# Swapping residues in a nanobody against a PqqD family protein

The target is a PqqD family protein from Bacillota.

Target sequence: MKLKKEFILREIAGEYILVPTGETTLNFNGLITVNELGAFIWNNIEKVNSEEDILKLILDEYEVEENIAREDLNEFLNKLKAAEII

Starting nanobody, numbered sequentially along the chain: EVQLVESGGGVVQPGGSLRLSCAASGFHFSTNTMYWYRQAAGIERELIALIRFSGSTDYVDSVKGRFTISRDNSENTMYLQMNSLRAEDTGLYYCAKIAGFVPDEEKARIWGQGTLVTVSS

The predicted pose of the binder on its target:
């Protein structure tokens, strides 16, 4: 999936933070905090073609219920869309 | 409607033990890393322990070996077992989660109301 804005992901003291880079620094102030699942999704979002591909990666990596993972994934992707990151 | 409710605080002698609970509702507990913070008077809240939804844990050095964080996903509850308590452990203990995506770091954490732990003779 394609990103409209560039960030780098950092883990600091058990927190996950997206730090603006490149042209993003011109129109985005501050940092975005994400949870552990959000960080996993972020690390894989450019490597896949669809939400379903990311869901498969989540289910392969973690022992979670499929419906729960699907709902959390959809919620995270919707927030990225609302922020015009994807 | 995310709610975190801490319990189990109280007054205890140095060297004693307490077990704190954090009851969670309004979100999928099983896919969320959970955190314990504490706040002594006149100091900012400090992270002391976390438990990832994978089950792995981290602690700050000042509590390693004395505190144990755990979770029960079937009960939507996180615990903090505190042993060998010291006077410097006195404070208000908060459980927390990080919202899944927050562009405003000041609002990134969702807190409970806290439970007071007093270590005093």
């Amino acid at each position: 999936m394609k990103l409209k804005k560039e960030f780098i992901l950092r883990e600091i003291a058990g927190e996950y933070i997206l730090v603006p880079t490149g042209e993003t620094t011109l129109n985005f102030n501050g940092l975005i905090t994400v949870n552990e699942l959000g960080a996993f999704i972020w690390n894989n979002i450019e490597k896949v073609n669809s939400e379903e591909d990311i869901l498969k990666l989540i289910l392969d990596e973690y022992e979670v219920e499929e419906n729960i993972a699907r709902e959390d994934l959809n919620e995270f992707l919707n927030k990225l869309k609302a922020a015009e990151i994807i | 409607e995310v709610q975190l409710v801490e319990s189990g605080g109280g007054v205890v002698q140095p060297g004693g033990s307490l077990r704190l609970s954090c009851a969670a509702s309004g979100f999928h507990f099983s896919t969320n890393t959970m955190y314990w913070y504490r706040q002594a008077a006149g100091i900012e809240r400090e992270l002391i322990a976390l438990i990832r939804f994978s089950g792995s844990t981290d602690y700050v050095d000042s509590v390693k070996g004395r505190f144990t964080i755990s979770r029960d996903n079937s009960e939507n509850t996180m615990y903090l077992q505190m042993n060998s308590l010291r006077a410097e452990d006195t404070g208000l203990y908060y459980c927390a989660k990080i919202a899944g995506f927050v562009p405003d770091e000041e609002k990134a954490r969702i807190w409970g109301q806290g439970t007071l732990v007093t270590v005093s003779s």

Every structure and outcome here is computed rather than measured, with each effect judged by comparing predicted interfaces.

## Trial 1: R52T

If R52T is engineered into this binder, the target is predicted to find it a far looser partner. In CDR2, R52 forms a salt bridge with target E11 and rests against target E36. Threonine is short, branched and uncharged, but the variant cannot be placed reliably on the target, so it is unclear which difference matters. The starting design remains the incumbent, the best so far.

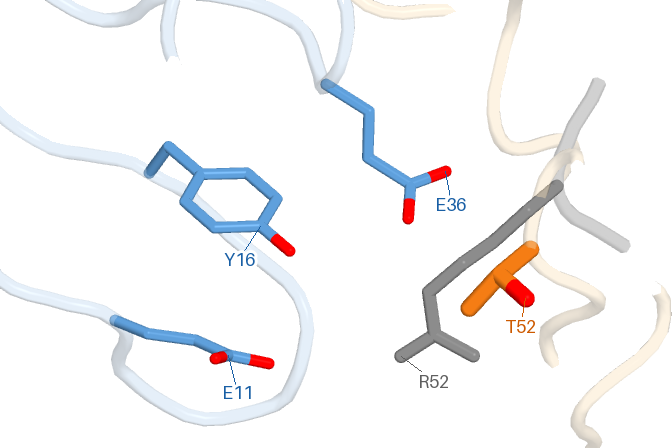
R52T near target E11, Y16 and E36, with the old side chain in gray, the new one in orange and target residues in blue. Only one of the repeated predictions is pictured each time, with dashes for its possible hydrogen bonds; the description keeps to bonds found in a majority of the models.

## Trial 2: S54H

Carrying S54H, the binder is about level with the incumbent in predicted binding. Both side chains at this CDR2 position lie against target Y62. Histidine adds a hydrogen bond to target E36, which also gains a salt bridge with binder R52 but loses its backbone hydrogen bond with binder F53. The gains and the loss may cancel, and S54 stays.

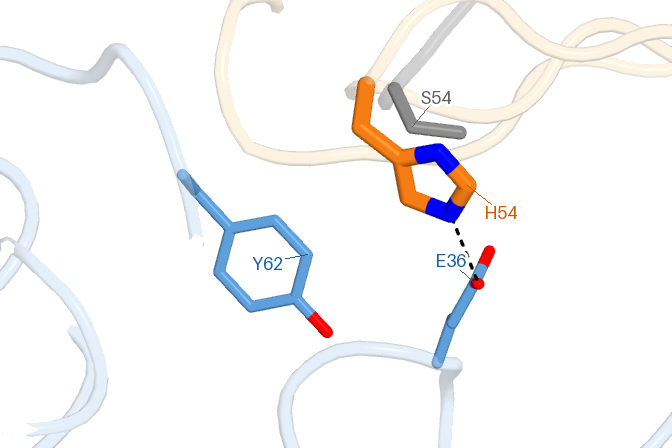
S54H beside target E36 and Y62.

## Trial 3: S30I

The S30I variant's computed affinity is roughly maintained. S30, in CDR1, only grazes target V64 and I68. Isoleucine makes fuller contact with I68, but the binder's neighboring T31 loses its contact with V64. This looks like one hydrophobic contact traded for another, and the swap is not kept.

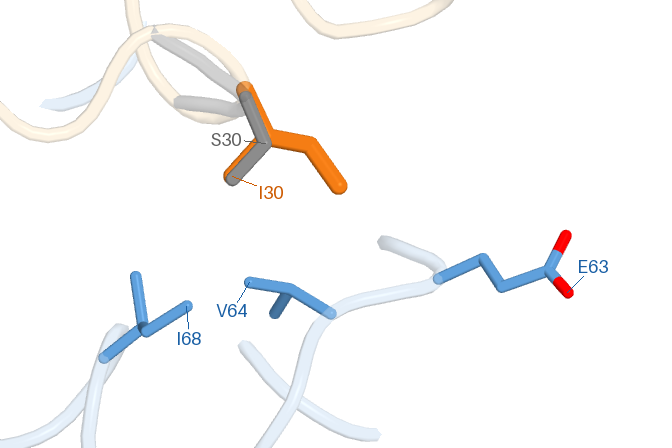
S30I with target E63, V64 and I68.

## Trial 4: T33A

When you put T33A into the binder, predicted affinity rises. The CDR1 threonine hydrogen-bonds to E36 on a target helix, whereas alanine simply rests against that residue. A hydrogen bond has to repay the cost of stripping water from both partners, and this one may not, though the contacts alone do not explain the gain. The T33A variant becomes the incumbent.

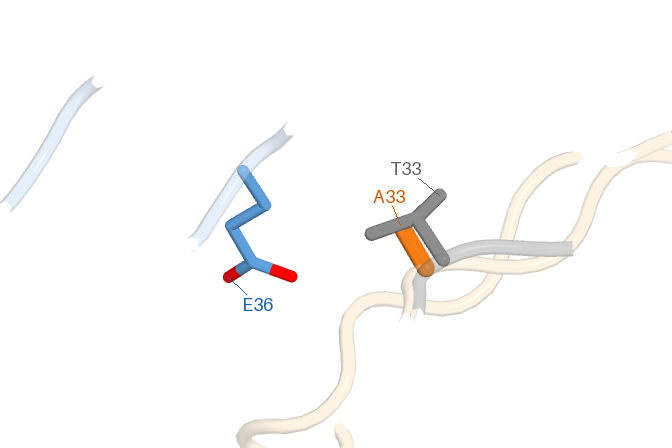
The binder's T33A swap next to target E36.

## Trial 5: V102S

With V102S engineered in, the target is expected to find the binder a tighter partner. Valine and serine at this CDR3 position both make a backbone-to-backbone hydrogen bond with T33 on a target strand. The difference appears nearby, where binder A99 gains a similar bond with target N35. A small polar side chain may let the loop settle more comfortably along the target's backbone. The incumbent is now T33A+V102S.

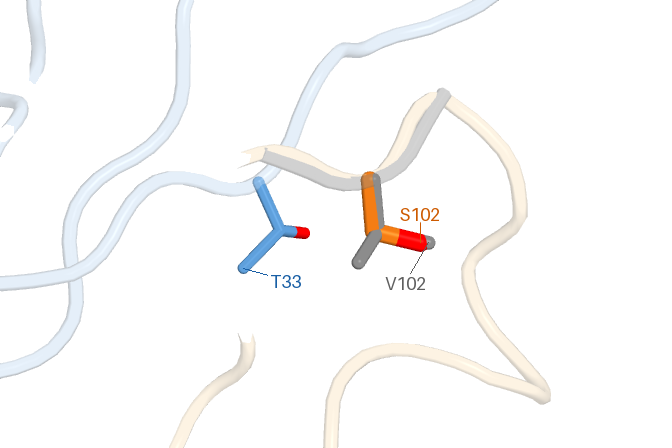
V102S alongside target T33.

## Trial 6: T31A

Carrying T31A, the binder is severely impaired in predicted binding relative to the incumbent. T31, in CDR1, touches target V64 and hydrogen-bonds to target D72, a mixed environment suited to threonine's methyl and hydroxyl groups. Alanine merely brushes target L37, V64, I68 and D72.

Binder F53 also loses contact with target V64, and binder F101 with target A83. That spread suggests T31 helps seat the other loops too, and it stays.

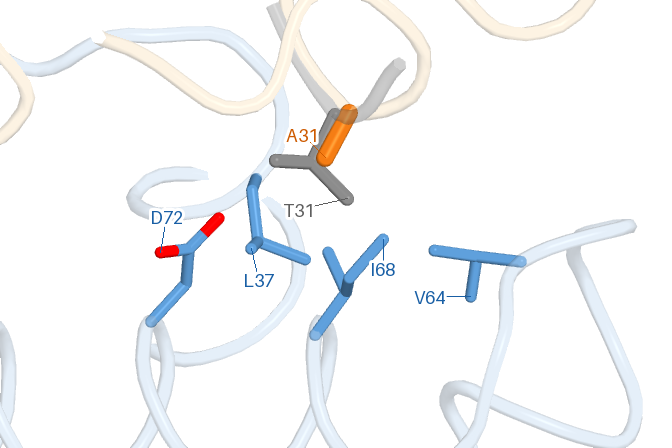
T31A among target L37, V64, I68 and D72.

## Trial 7: H28V

The H28V variant's modelled affinity drops sharply. H28, in CDR1, lies against I68, E71 and D72 on a target helix and hydrogen-bonds to both acidic residues. Valine's side chain cannot make such bonds, which is a plausible cause, although the variant has no dependable bound structure to check. The incumbent stands.

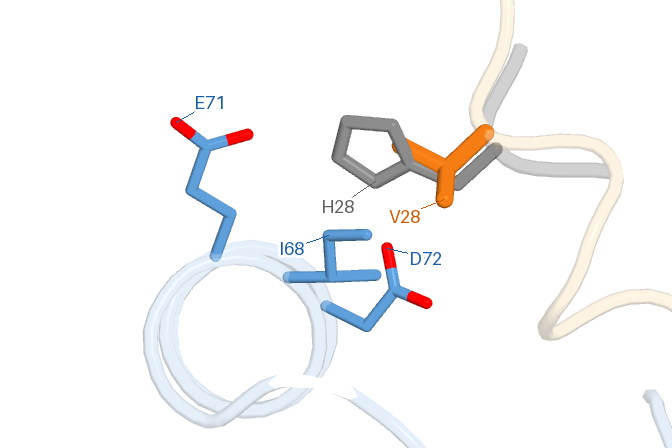
H28V facing target I68, E71 and D72.

## Trial 8: H28L

When you put H28L into the binder, predicted affinity falls steeply. Leucine is closer to histidine in size, yet the binder's position on the target is again uncertain. Together, these swaps suggest that hydrophobic bulk cannot replace a polar ring bonded to target E71 and D72. H28 is retained.

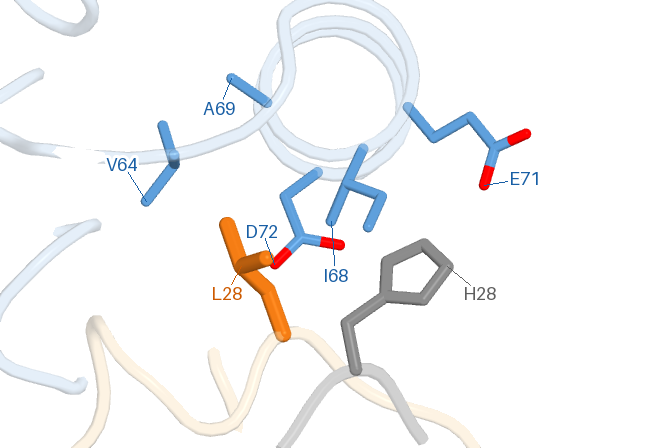
H28L with target V64, I68, A69, E71 and D72.

## Trial 9: A99V

If A99V is built into this binder, the target is predicted to find it a much looser partner. A99, in CDR3, pairs its backbone with that of target N35. Valine branches close to the main chain and might crowd this pairing, but the modelled complex is too uncertain to confirm that. The incumbent keeps its alanine.

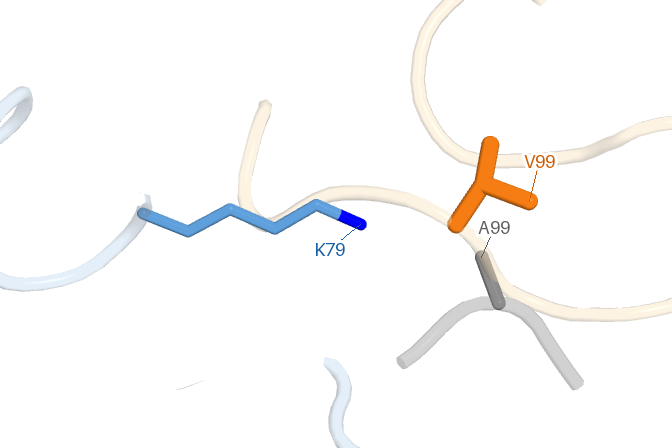
A99V shown with target K79.

## Trial 10: F53M

Carrying F53M, the binder improves on the incumbent in computed binding. F53, in CDR2, nestles against target E36, L37, Y62 and V64 and makes a backbone hydrogen bond to E36. Methionine keeps all of this except the V64 contact.

Elsewhere, binder T31 gains contact with target L37, binder S54 loses contact with target Y62, and binder R52 gives up its salt bridge to target E11. A flexible side chain may fit this patch better than a rigid ring, though the contacts do not settle the reason. The incumbent becomes T33A+F53M+V102S.

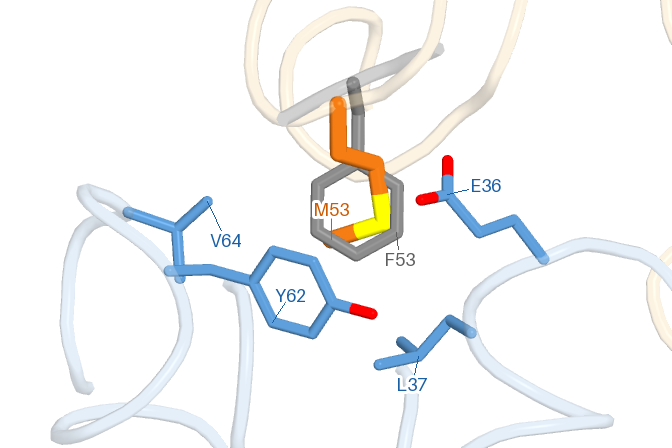
F53M against target E36, L37, Y62 and V64.

## Trial 11: I98L

The I98L variant's predicted affinity is essentially maintained. Either isomer at this CDR3 position leans on target E15 and N35, so the site seems indifferent to where the side chain branches. A new contact between binder L47 and target A13 brings no clear benefit, and I98 stays.

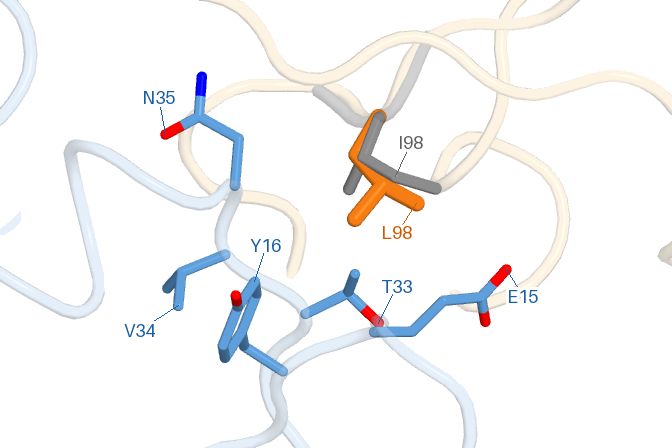
I98L near target E15, Y16, T33, V34 and N35.

## Trial 12: S30A

When you put S30A into the binder, computed affinity holds. Like serine, alanine only skims target V64 and I68, while binder T31 picks up a contact with I68. Since isoleucine also makes little difference, position 30 appears peripheral to the interface. The incumbent is unchanged.

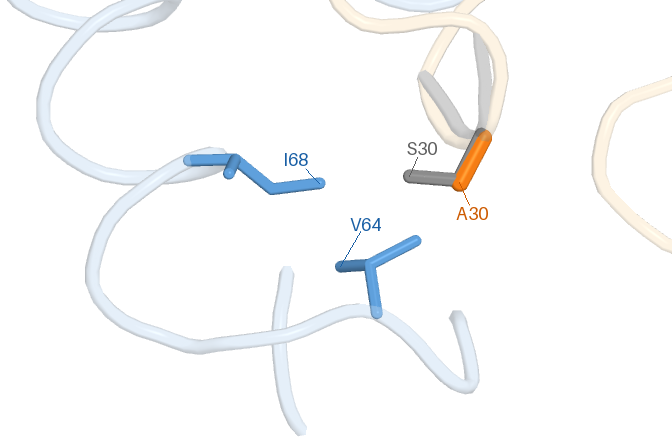
S30A beside target V64 and I68.

## Trial 13: G100T

With G100T engineered in, the target is expected to find the binder much the same partner. Threonine preserves the CDR3 glycine's backbone hydrogen bond with target N35. It also hydrogen-bonds to target E75 and sits against E75 and F76. The cost of burying polar groups or adjusting the loop may offset those additions, and the swap is not carried forward.

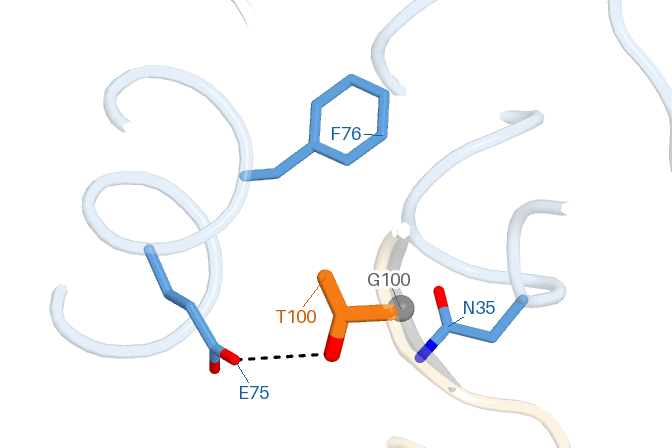
G100T with target N35, E75 and F76.

## Trial 14: R52N

Carrying R52N, the binder is about unchanged in predicted binding. In this incumbent, R52 no longer pairs with target E11 and just rests on target E36, which asparagine does as well. The contrast with R52T could reflect threonine's branched shape or the swaps adopted since, and these trials cannot separate the two. R52 stays.

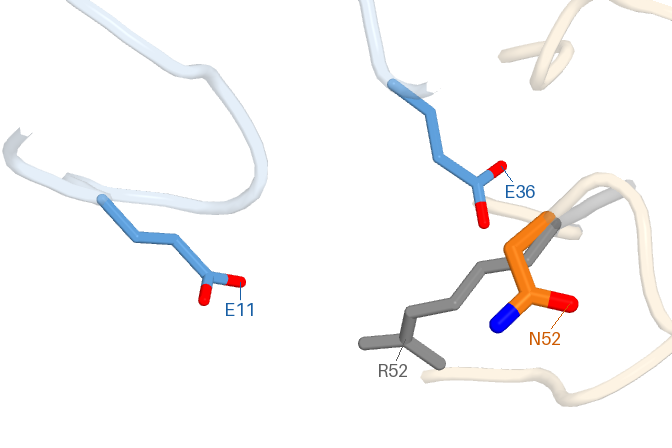
R52N near target E11 and E36.

## Trial 15: S102L

The S102L variant's modelled affinity decreases. The backbone hydrogen bond with target T33 survives, binder L47 gains contact with target A13, and binder R52 regains its salt bridge with target E11, so the contacts do not explain the decline. Serine has now outranked both valine and leucine, which suggests a preference for something small or polar here. It remains in the incumbent.

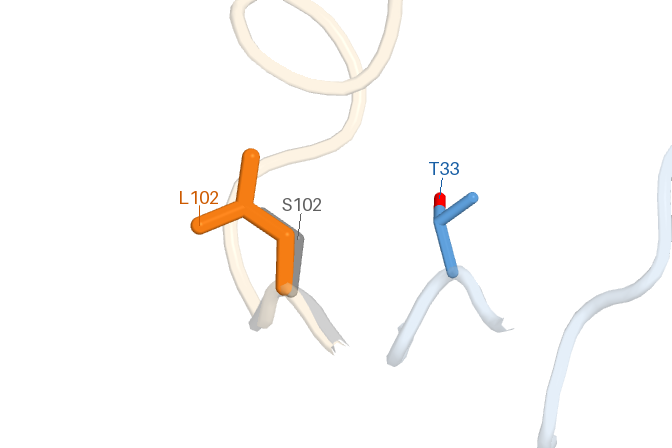
S102L alongside target T33.

## Trial 16: P103Y

When you put P103Y into the binder, predicted affinity holds roughly steady. P103, in CDR3, makes only glancing contact with target L31 and I32. Tyrosine lies against target F28 and I32, and binder Y35 gains packing against target G14, but binder F101 loses contact with target I85. The new ring may gain its contacts at F101's expense, and the swap is not kept.

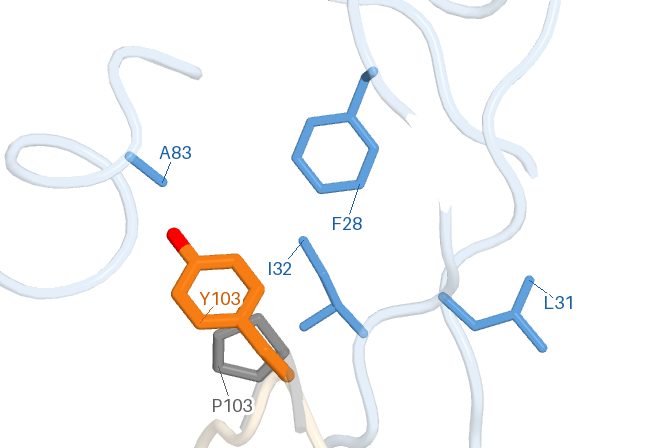
P103Y among target F28, L31, I32 and A83.

## The final design: T33A+F53M+V102S

The best design of the series carries T33A+F53M+V102S. It is predicted to bind far better than the start, and its interface is modelled with confidence.

Final sequence: EVQLVESGGGVVQPGGSLRLSCAASGFHFSTNAMYWYRQAAGIERELIALIRMSGSTDYVDSVKGRFTISRDNSENTMYLQMNSLRAEDTGLYYCAKIAGFSPDEEKARIWGQGTLVTVSS

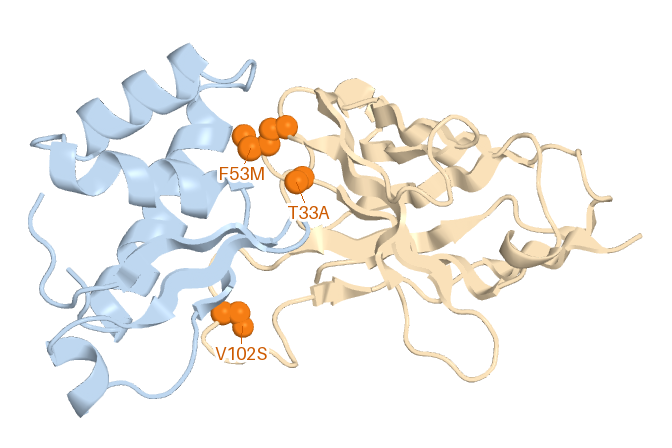
The whole final complex, with the target in pale blue, the binder in pale orange and the side chains of T33A+F53M+V102S as orange spheres.

## What this target wants from a binder

In CDR1, the predictions favor hydrogen-bonding side chains facing the target's acidic helix. Binder H28 and T31 both bond to target D72 while touching hydrophobic residues nearby. At binder position 33, alanine is preferred to threonine. In CDR2, flexible methionine at 53 is favored over phenylalanine against target E36, L37 and Y62.

In CDR3, the backbones of binder A99, G100 and S102 pair with target N35 and T33, and the predictions favor small side chains at 99 and 102. Binder F101 lies against target I32, F76, K79, L80 and I85, and binder R109 forms a salt bridge with target E15. An aromatic ring and a positive charge look well suited to those sites, though no trial varies either.

The predictions argue against valine or leucine at binder positions 28 and 102, alanine at 31, valine at 99 and, at least in the starting design, threonine at 52. Positions 30, 54, 98, 100 and 103 tolerate the swaps tried, but added contacts there bring no clear gain in predicted binding.